The target is a cupin type-2 domain-containing protein from Cloacibacillus porcorum: MKYFYHEDEVDSWRDYTGIPEIFAEDKGRFKVLSDPDSPDLFFGIYELDPGEKHVLHHHKDAAEWYYFIEGTALVRVDDQEQQCGPGTAIYMPVNAKHSIYNNGDKTIRVFWGYNKLRTYDSFVWDDEKVAKIWERVKPKGDKLAGQE

The starting binder is an antibody Fv: VH: DVQLQESGPSLVKPSQTLSLTCSVTGDTSKNYAWSWIRKFPGNRLEYMGYVYDDGTTHYNPSLKSRISITRDTSKNQYYLDLNSVTTEDTATYYCANHNLSYWGQGTLVTVSA VL: DIVLTQSPATLSVTPGNSVSLSCRASQSVQKFLHWYQQKSHESPRLLIKAASESVSGIPSRFSGSGSGTDFTLSINSVETEDFGMYFCQQNKTTNYTFGGGTKLEIK

Here is the predicted structure of the unmutated complex.
């Protein structure tokens, strides 16, 4: 079990699913700063460039948080939306639909995490176009997003 | 950069539906939501609402019973319908991107008998 | 709704002088307050975003300050092309609101 991480020591940024067809429609990149064998927490740093959107989705089995470090973006959680910037924390309970739209002019930096190890089955796209692509291309079984 | 242009009738009778079209050209790849704003006589601006490209909407609560904002992304067109208009709906109507950094030139709509 | 109150309603100035325009919010909007200029027969133009951030293509004589509930737009050495209406706008919440405007006119 590795306990100490630094983002500069993570070799490369990853897109959300590792699937090019999804990345065409759902932007953003992340670094994982938690142990891949962690039984309970999965977290890291997320970046989204100006004009890009992390489309509407929810997680069946996990709650999620964001904490904004840098930049501003419009964040939706269910039927509420708010402009968020540095110092803002956002809580997404299990099944809460959420999205991020970087309507600003700077890359946002967000500390994110889940209270459970993420699997592809916990990942539900609520954007109709992406959901259709995902059903065709999603990996089978318990392989986690961003695992190699 | 995007360019926006409003179109529609300049005169609408009371109790009818005001219908406007926003046509968007240019590079839309960095804009996912589109807004309608109106300016009343006397320089008062009112935000009316927006639509995401996925069809999700948000409306000003004061208009919620009368407003519909829809889109046709294949045409890069976004539509405003405002039902049951009165003379108090006389205004210049603008479309804009969601963060209000790009605006159309505006169209004056007069509501009168 | 978050009410934005702008003052003064009209501000007369001789070109070359500096002015400040006030916007007060009924509750905190953090830094999510923006300034627009609208000249006659034109659409609004974004001048200052997020209380104090510069906008590409806007002259450096325009600057903004404030956070929370009290905000100021400053115009250093007003030029003849600066006359017109000025509006503040908040997007802290998705029910965006505008101030009533300040008219900047020649003295």
């Amino acid at each position: 079990m590795k306990y100490f991480y630094h983002e500069d020591e993570v070799d490369s940024w990853r897109d959300y699913t590792g699937i090019p067809e999804i990345f065409a429609e759902d932007k953003g990149r992340f670094k994982v700063l938690s142990d891949p064998d962690s039984p309970d927490l999965f977290f890291g740093i997320y970046e989204l460039d100006p004009g890009e959107k992390h489309v509407l989705h929810h997680h069946k089995d996990a709650a999620e948080w964001y904490y904004f470090i840098e930049g501003t973006a419009l964040v939706r959680v269910d039927d509420q939306e708010q402009q968020c910037g540095p110092g803002t924390a956002i809580y997404m309970p299990v099944n809460a639909k959420h999205s991020i739209y970087n309507n600003g002019d700077k890359t946002i930096r967000v500390f994110w995490g889940y209270n459970k190890l993420r699997t592809y089955d916990s990942f539900v796209w609520d954007d109709e176009k992406v959901a259709k692509i995902w059903e065709r291309v999603k990996p089978k079984g318990d392989k986690l997003a961003g695992q190699e | 950069d995007v360019q926006l242009q409003e179109s529609g009738p300049s005169l609408v009778k009371p109790s009818q539906t005001l219908s406007l079209t926003c046509s968007v050209t240019g590079d839309t790849s960095k804009n996912y939501a589109w807004s309608w704003i109106r300016k009343f006589p006397g320089n008062r601006l009112e935000y009316m609402g927006y639509v995401y490209d996925d069809g999700t909407t948000h409306y000003n609560p004061s208009l919620k019973s009368r407003i519909s904002i829809t889109r046709d992304t294949s045409k890069n067109q976004y539509y405003l319908d405002l039902n049951s208009v009165t003379t108090e709906d006389t205004a210049t109507y603008y479309c804009a991107n969601h963060n209000l950094s790009y605006w159309g030139q505006g169209t004056l709509v007069t509501v009168s008998a | 709704d978050i009410v934005l109150t702008q003052s003064p309603a009209t501000l007369s100035v001789t070109p070359g002088n500096s002015v400040s325009l006030s916007c007060r919010a009924s509750q905190s909007v953090q830094k999510f307050l923006h300034w627009y200029q609208q000249k006659s027969h034109e659409s609004p133009r974004l001048l200052i975003k997020a209380a104090s951030e510069s906008v590409s293509g806007i002259p450096s004589r325009f600057s903004g300050s404030g956070s929370g509930t009290d905000f100021t737009l400053s115009i250093n050495s007003v030029e003849t092309e600066d006359f017109g209406m000025y509006f503040c706008q908040q997007n802290k919440t998705t029910n965006y609101t505008f101030g009533g405007g300040t008219k900047l006119e020649i003295k």

Numbering is sequential along each chain. Binder residues are marked VH or VL, and unmarked residues belong to the target.

The site spans strands bearing Gly51, Leu74, Arg76, Glu81 through Cys84, and Tyr101, with loop residues including Pro50, Thr72, Asn103, Asp105 and Asp127. Initially, VH covers Leu74, Tyr101 and Asn103, VL covers Thr72, Gln83 and Asp105, and both reach Glu81.

All structures and binding outcomes here are computed, not measured. Each round mutates the working design, the best one so far.

## Round 1

Q: How does a variant with VH His98 to Ile and VL Phe32 to Gln fare against the target, compared with the starting design?

A: It is predicted to fare worse and is dropped. In CDR-H3, histidine rests against Leu74, which isoleucine only grazes. In CDR-L1, phenylalanine covers Thr72, Gln83 and Cys84, while glutamine keeps just Gln83. Thinner packing at either position may explain the loss, although VL Asn91 gains contact with Gln83.

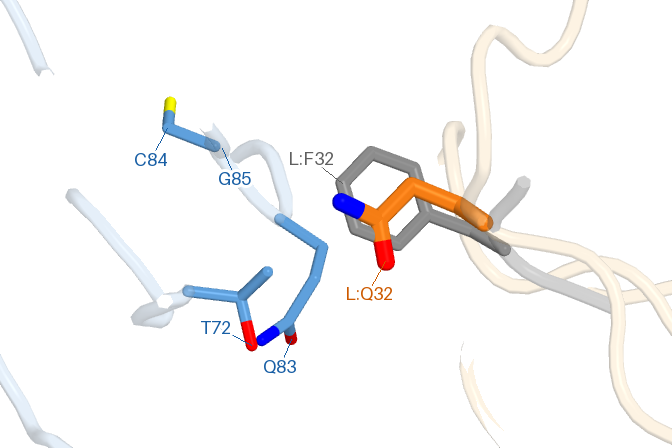
VL Phe32 to Gln beside Thr72, Gln83 and Cys84, with the old side chain gray, the new one orange and target residues blue. In every panel, a dashed line is a polar contact in that particular model; only those that persist from model to model count as bonds in the text.

## Round 2

Q: With VH Tyr32 to Leu, VH Asp54 to Arg and VL Phe32 to Ser, does the binder become less sticky?

A: Yes, far less sticky by prediction, so the working design stands. The mutations remove aromatic rings from Lys53 and Tyr101 and from the Gln83 patch, which may outweigh relieving the like-charge pairing with Asp127. No reliable pose emerges to test this.

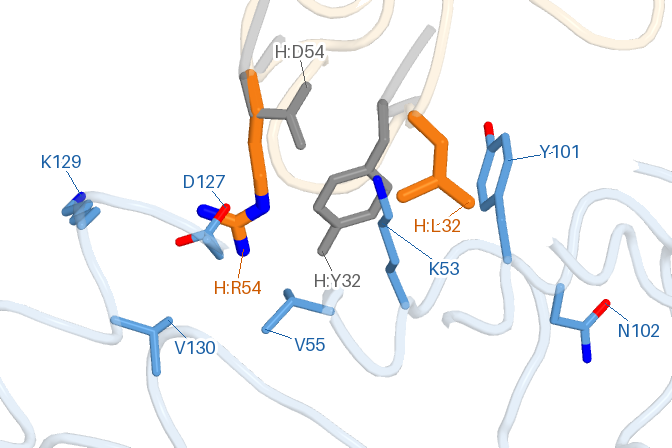
VH Tyr32 to Leu and VH Asp54 to Arg, overlaid on the earlier pose near Lys53, Tyr101 and Asp127.

## Round 3

Q: If VH Thr56 to Ser and VL Phe32 to Leu were the only differences, would binding remain the same?

A: No, predicted binding would fall sharply, and neither is kept. The threonine, in CDR-H2, hydrogen-bonds to Arg76. Serine retains a hydroxyl and leucine is still hydrophobic, yet the variant cannot be placed with confidence. Threonine's branching or phenylalanine's flat face may matter.

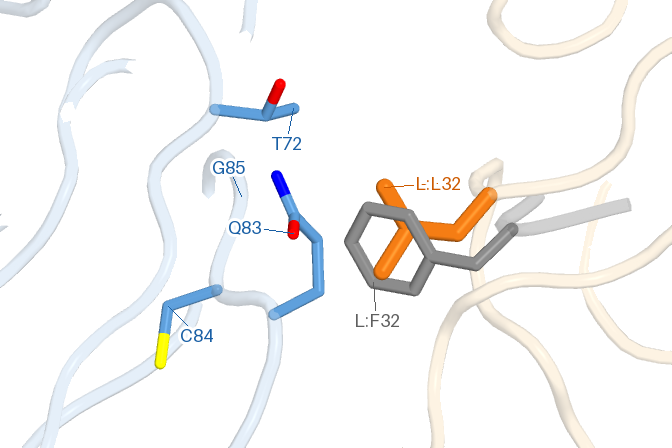
VL Phe32 to Leu beside Thr72, Gln83 and Cys84.

## Round 4

Q: How does the binder fare with VH Tyr52 to Leu and VH Asp54 to Glu?

A: Far worse in the prediction, so both are discarded. Leucine cannot reproduce tyrosine's hydrogen bond to Glu81, and glutamate retains the negative charge that lies near Asp127. Without a trustworthy pose, the cause remains open.

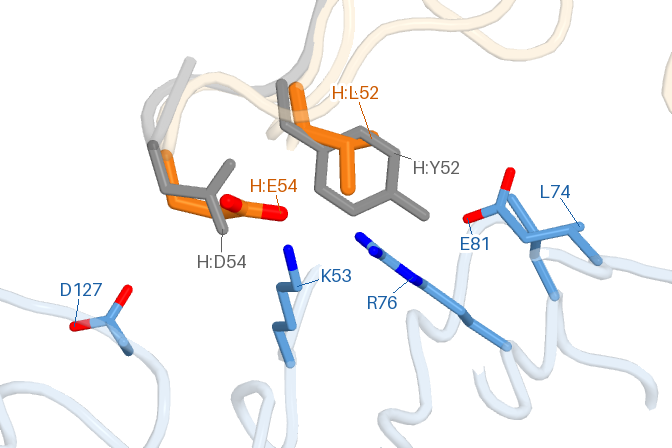
VH Tyr52 to Leu and VH Asp54 to Glu, overlaid on the earlier pose near Arg76, Glu81 and Asp127.

## Round 5

Q: Do VH Ser29 to Arg and VH Tyr50 to Glu make the binder less sticky?

A: No, it is modelled as about equally sticky, and the working design stays. Serine's faint touch on Gly51 and tyrosine's hydrogen bond to Glu81 disappear, and neither replacement makes steady contact. The pose shifts, perhaps compensating: VH Asp54 forms a salt bridge with Lys53 and VH Tyr52 meets Tyr101.

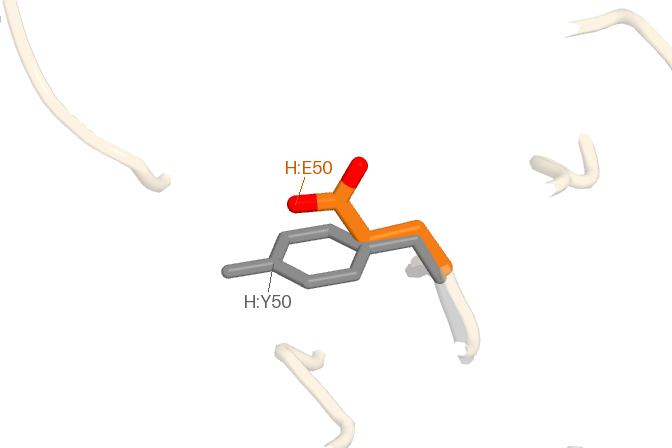
VH Tyr50 to Glu, with the old binder overlaid on the new pose and no target residue close enough to draw.

## Round 6

Q: Would binding remain the same with VH Thr56 to Trp and VH His98 to Phe?

A: No, computed binding would drop steeply, and the pair is set aside. The original residues contact Arg76 and Leu74, respectively, while the variant's placement is uncertain. Tryptophan may be too bulky beside Arg76, but this round cannot separate the mutations.

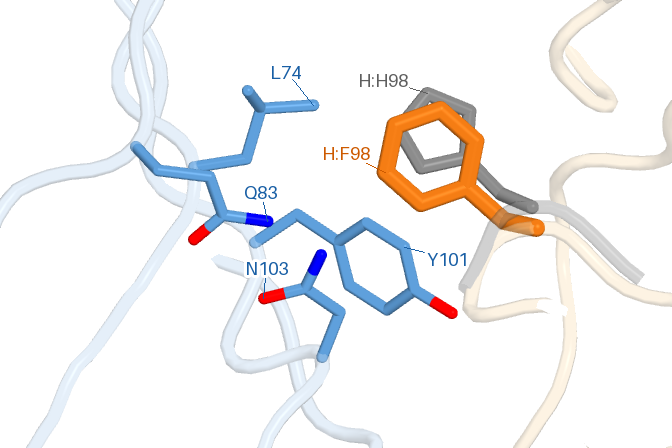
VH His98 to Phe among Leu74, Tyr101 and Asn103.

## Round 7

Q: How does the combination of VH Lys30 to His, VH Asn31 to Tyr and VL Lys49 to Arg fare?

A: It is predicted to fare much worse and is dropped. Beforehand, VH Lys30 lies against Gly51 and makes a backbone hydrogen bond to Tyr101, VH Asn31 brushes Tyr101, and the framework's VL Lys49 forms a salt bridge with Asp105. No dependable pose shows which change hurts.

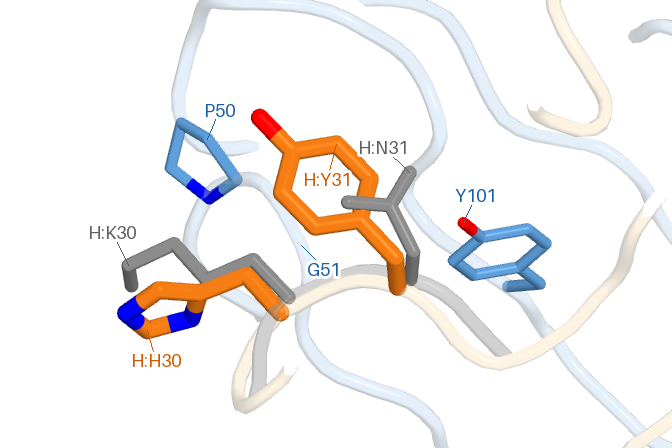
VH Lys30 to His and VH Asn31 to Tyr, overlaid on the earlier pose near Pro50, Gly51 and Tyr101.

## Round 8

Q: With VH Tyr32 to Asn, VH His98 to Tyr and VL Lys92 to Leu, is the binder less sticky?

A: Yes, it is expected to be less sticky, so none is kept. The leucine gains packing on Gln82 and a backbone hydrogen bond with Gln83. However, asparagine loses the backbone bond to Tyr101, VH Tyr98 meets Asn103 instead of Leu74, and VH Tyr50 and VH Tyr52 stop hydrogen-bonding to Glu81. These losses plausibly outweigh the gains.

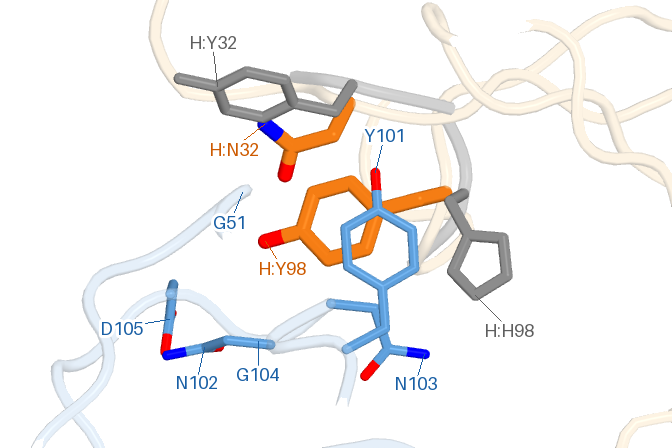
VH Tyr32 to Asn and VH His98 to Tyr near Gly51, Tyr101 and Asn103, with the old binder overlaid on the new pose.

## Round 9

Q: If VH Tyr32 to Phe and VL Lys92 to Leu were the only differences, would binding remain the same?

A: Yes, predicted binding would be about the same, leaving the working design unchanged. Leucine again engages Gln82 and Gln83, which lysine scarcely reaches. Phenylalanine trades tyrosine's contacts with Lys53 and Tyr101 for Gly51, so a gain and a loss may cancel.

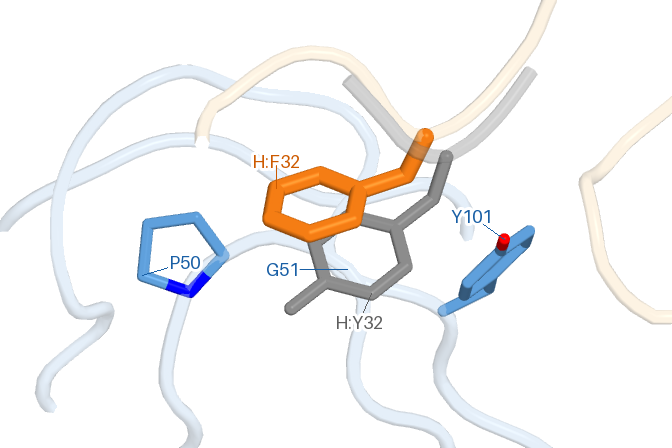
VH Tyr32 to Phe near Pro50, Gly51 and Tyr101, with the old binder overlaid on the new pose.

## Round 10

Q: How does the binder fare with VL Lys92 to Phe and VL Thr94 to Pro?

A: It fares better in the prediction, and both CDR-L3 mutations enter the working design. Phenylalanine lies against Gln82 and pairs backbone to backbone with Gln83, while proline preserves threonine's packing on Glu81. The ring may add buried surface and proline may stiffen the loop, but neither is tested alone.

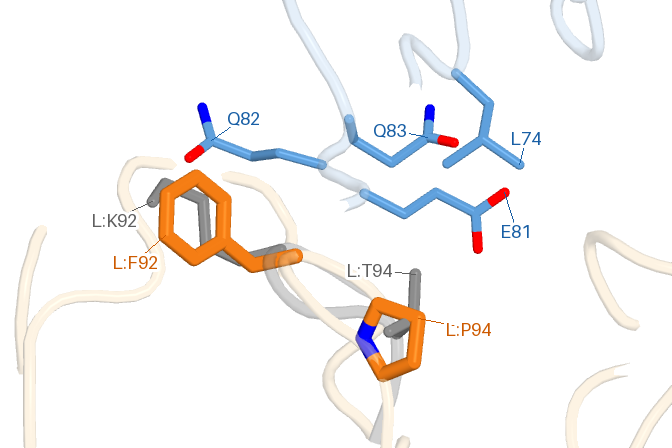
VL Lys92 to Phe and VL Thr94 to Pro along Glu81, Gln82 and Gln83.

## Round 11

Q: Do VH Lys30 to Arg and VL Thr93 to Lys make the binder less sticky?

A: No, it is predicted to become stickier, and both carry forward. VH Lys30 now only skims Gly51 and Tyr101, and arginine restores the packing and backbone hydrogen bond there. VL Lys93 touches Gln82 as threonine does, while VH His58 gains packing and a hydrogen bond with Glu81. Either region could supply the benefit.

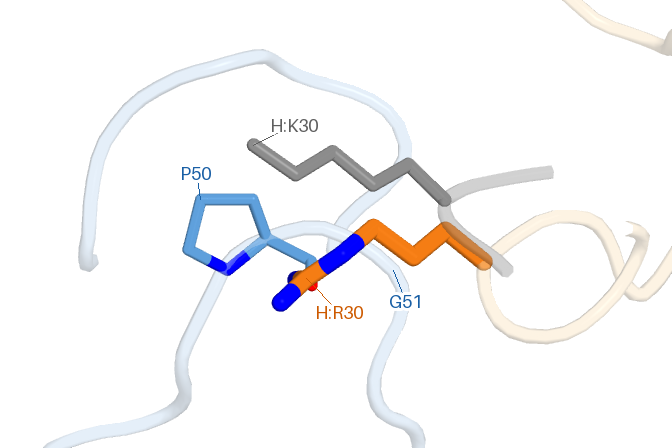
VH Lys30 to Arg beside Pro50 and Gly51.

## Round 12

Q: Would binding remain the same with VH Ser29 to Gln and VH Tyr52 to Phe?

A: Yes, modelled binding would stay roughly level, and neither is adopted. Glutamine finds no lasting contact. Phenylalanine leaves Arg76 and Glu81 for Tyr101, and VH His58 also releases Glu81. The new aromatic packing may offset the lost hydrogen bonds.

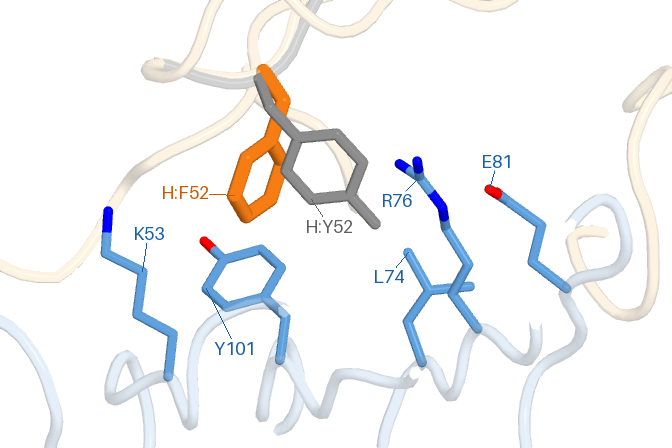
VH Tyr52 to Phe among Arg76, Glu81 and Tyr101.

## Round 13

Q: How does a variant with VH Tyr32 to Phe, VH Asn99 to Leu and VL Asn91 to Gln fare?

A: About equally by prediction, so the working design stands. Phenylalanine keeps packing against Lys53 and Tyr101 and adds Gly51, but loses the backbone bond to Tyr101, as does VH Arg30. Leucine swaps a hydrogen bond to Asn103's backbone for packing, and glutamine, like asparagine, hardly reaches Gln83. Again, packing may balance lost bonds.

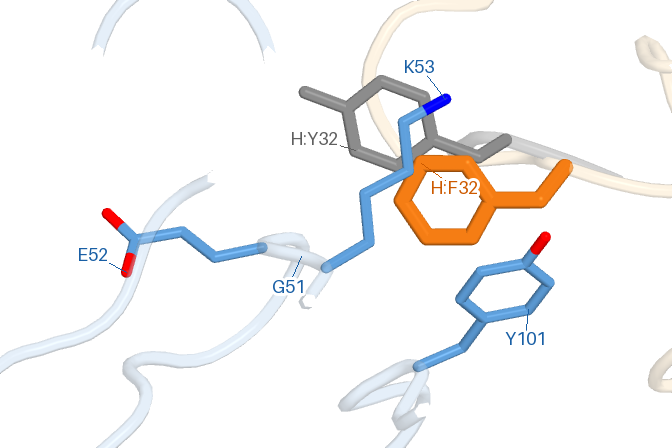
VH Tyr32 to Phe beside Gly51, Lys53 and Tyr101.

## Round 14

Q: With VH Ser29 to Pro, VH Tyr50 to Trp and VH Asp54 to Ser, is the binder less sticky?

A: Yes, it is computed to be less sticky and is discarded. Proline and tryptophan make no steady contact, tyrosine's hold on Glu81 is gone, and VH Arg30 loses Gly51 and Tyr101. Removing the negative charge near Asp127 apparently cannot compensate.

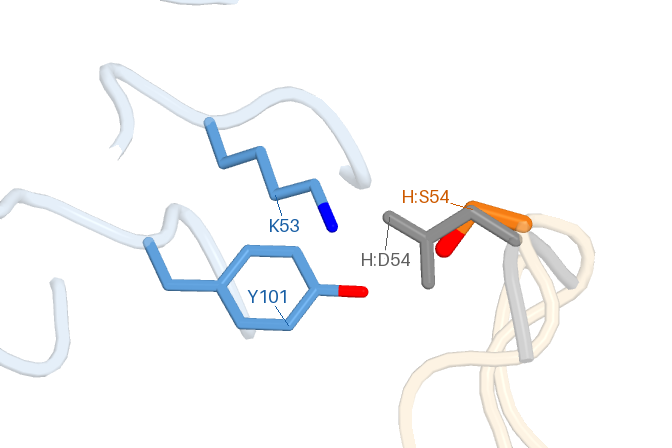
VH Asp54 to Ser near Lys53 and Tyr101, with the old binder overlaid on the new pose.

## Round 15

Q: If VH Tyr32 to Phe, VH His98 to Phe and VL Phe92 to Tyr were the only differences, would binding remain the same?

A: No, predicted binding would increase, and all three join the working design. VH Phe32 gives up Lys53 and the backbone bond to Tyr101 but covers Leu74, Tyr101 and Asn103. VH Phe98 exchanges histidine's current hydrogen bond to Asn103 for packing against Leu74. VL Tyr92 keeps phenylalanine's contacts and adds a hydrogen bond to Gln82. Two nonpolar rings around a leucine, the added hydroxyl, or both may help. This also casts suspicion on the tryptophan in round 6.

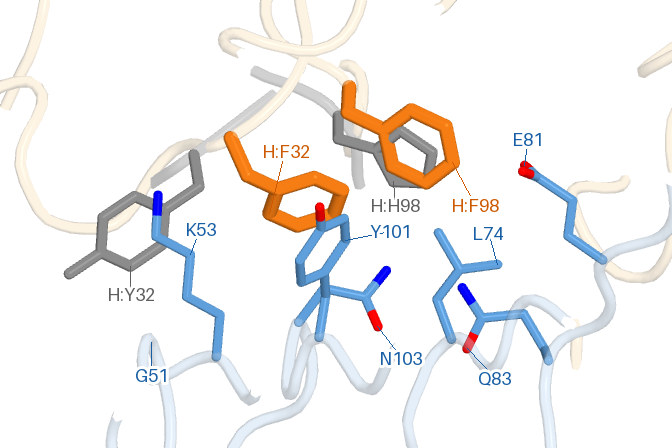
VH Tyr32 to Phe and VH His98 to Phe around Leu74, Tyr101 and Asn103.

## Round 16

Q: How does the binder fare with VH Ser29 to Arg and VH Phe98 to Asp?

A: It is predicted to fare far worse, and neither is kept. Arginine, like serine, merely brushes Gly51. Aspartate loses Leu74, as does VH Phe32. Since the same arginine is tolerated in round 5, replacing a ring with a charge at this hydrophobic patch is the likelier cause.

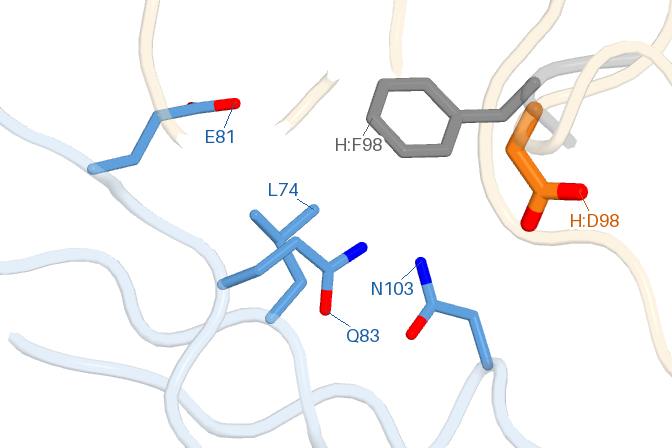
VH Phe98 to Asp near Leu74, Glu81 and Asn103.

## What this target wants

The best design comes from round 15 and is predicted to bind far better than the start: VH: DVQLQESGPSLVKPSQTLSLTCSVTGDTSRNFAWSWIRKFPGNRLEYMGYVYDDGTTHYNPSLKSRISITRDTSKNQYYLDLNSVTTEDTATYYCANFNLSYWGQGTLVTVSA VL: DIVLTQSPATLSVTPGNSVSLSCRASQSVQKFLHWYQQKSHESPRLLIKAASESVSGIPSRFSGSGSGTDFTLSINSVETEDFGMYFCQQNYKPNYTFGGGTKLEIK

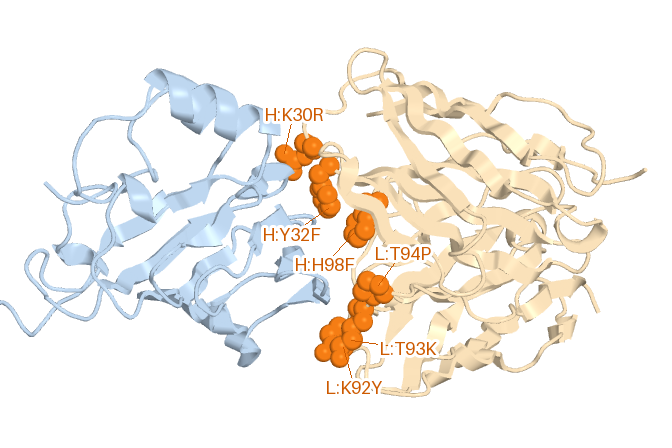
The whole final complex, with the target pale blue, the binder pale orange and side chains that differ from the start as orange spheres.

The predictions favor nonpolar rings over Leu74, supplied by VH Phe32 and VH Phe98, flanked by VH Arg30 at Pro50 and Gly51 and by VH Asn99 hydrogen-bonding to Asn103. Along Glu81 to Gln83, they favor aromatic VL Tyr92 with its backbone pairing, followed by VL Lys93 and VL Pro94. The mutations arrive in groups, so individual credit is uncertain.

Glu81 is surrounded by hydrogen-bond donors: VH Tyr50, VH Tyr52, VH His58 and VL Tyr96. Some of these bonds appear exchangeable for other contacts, though without net gain.

The predictions also favor keeping the ring of VL Phe32, the small VH Thr56 beside Arg76, and the salt bridge from VL Lys49 to Asp105, since every combination replacing one fares worse. They argue against a charge beside Leu74, and show no benefit from the tested variants at VH Ser29 or VH Asp54, despite the latter's closeness to Asp127.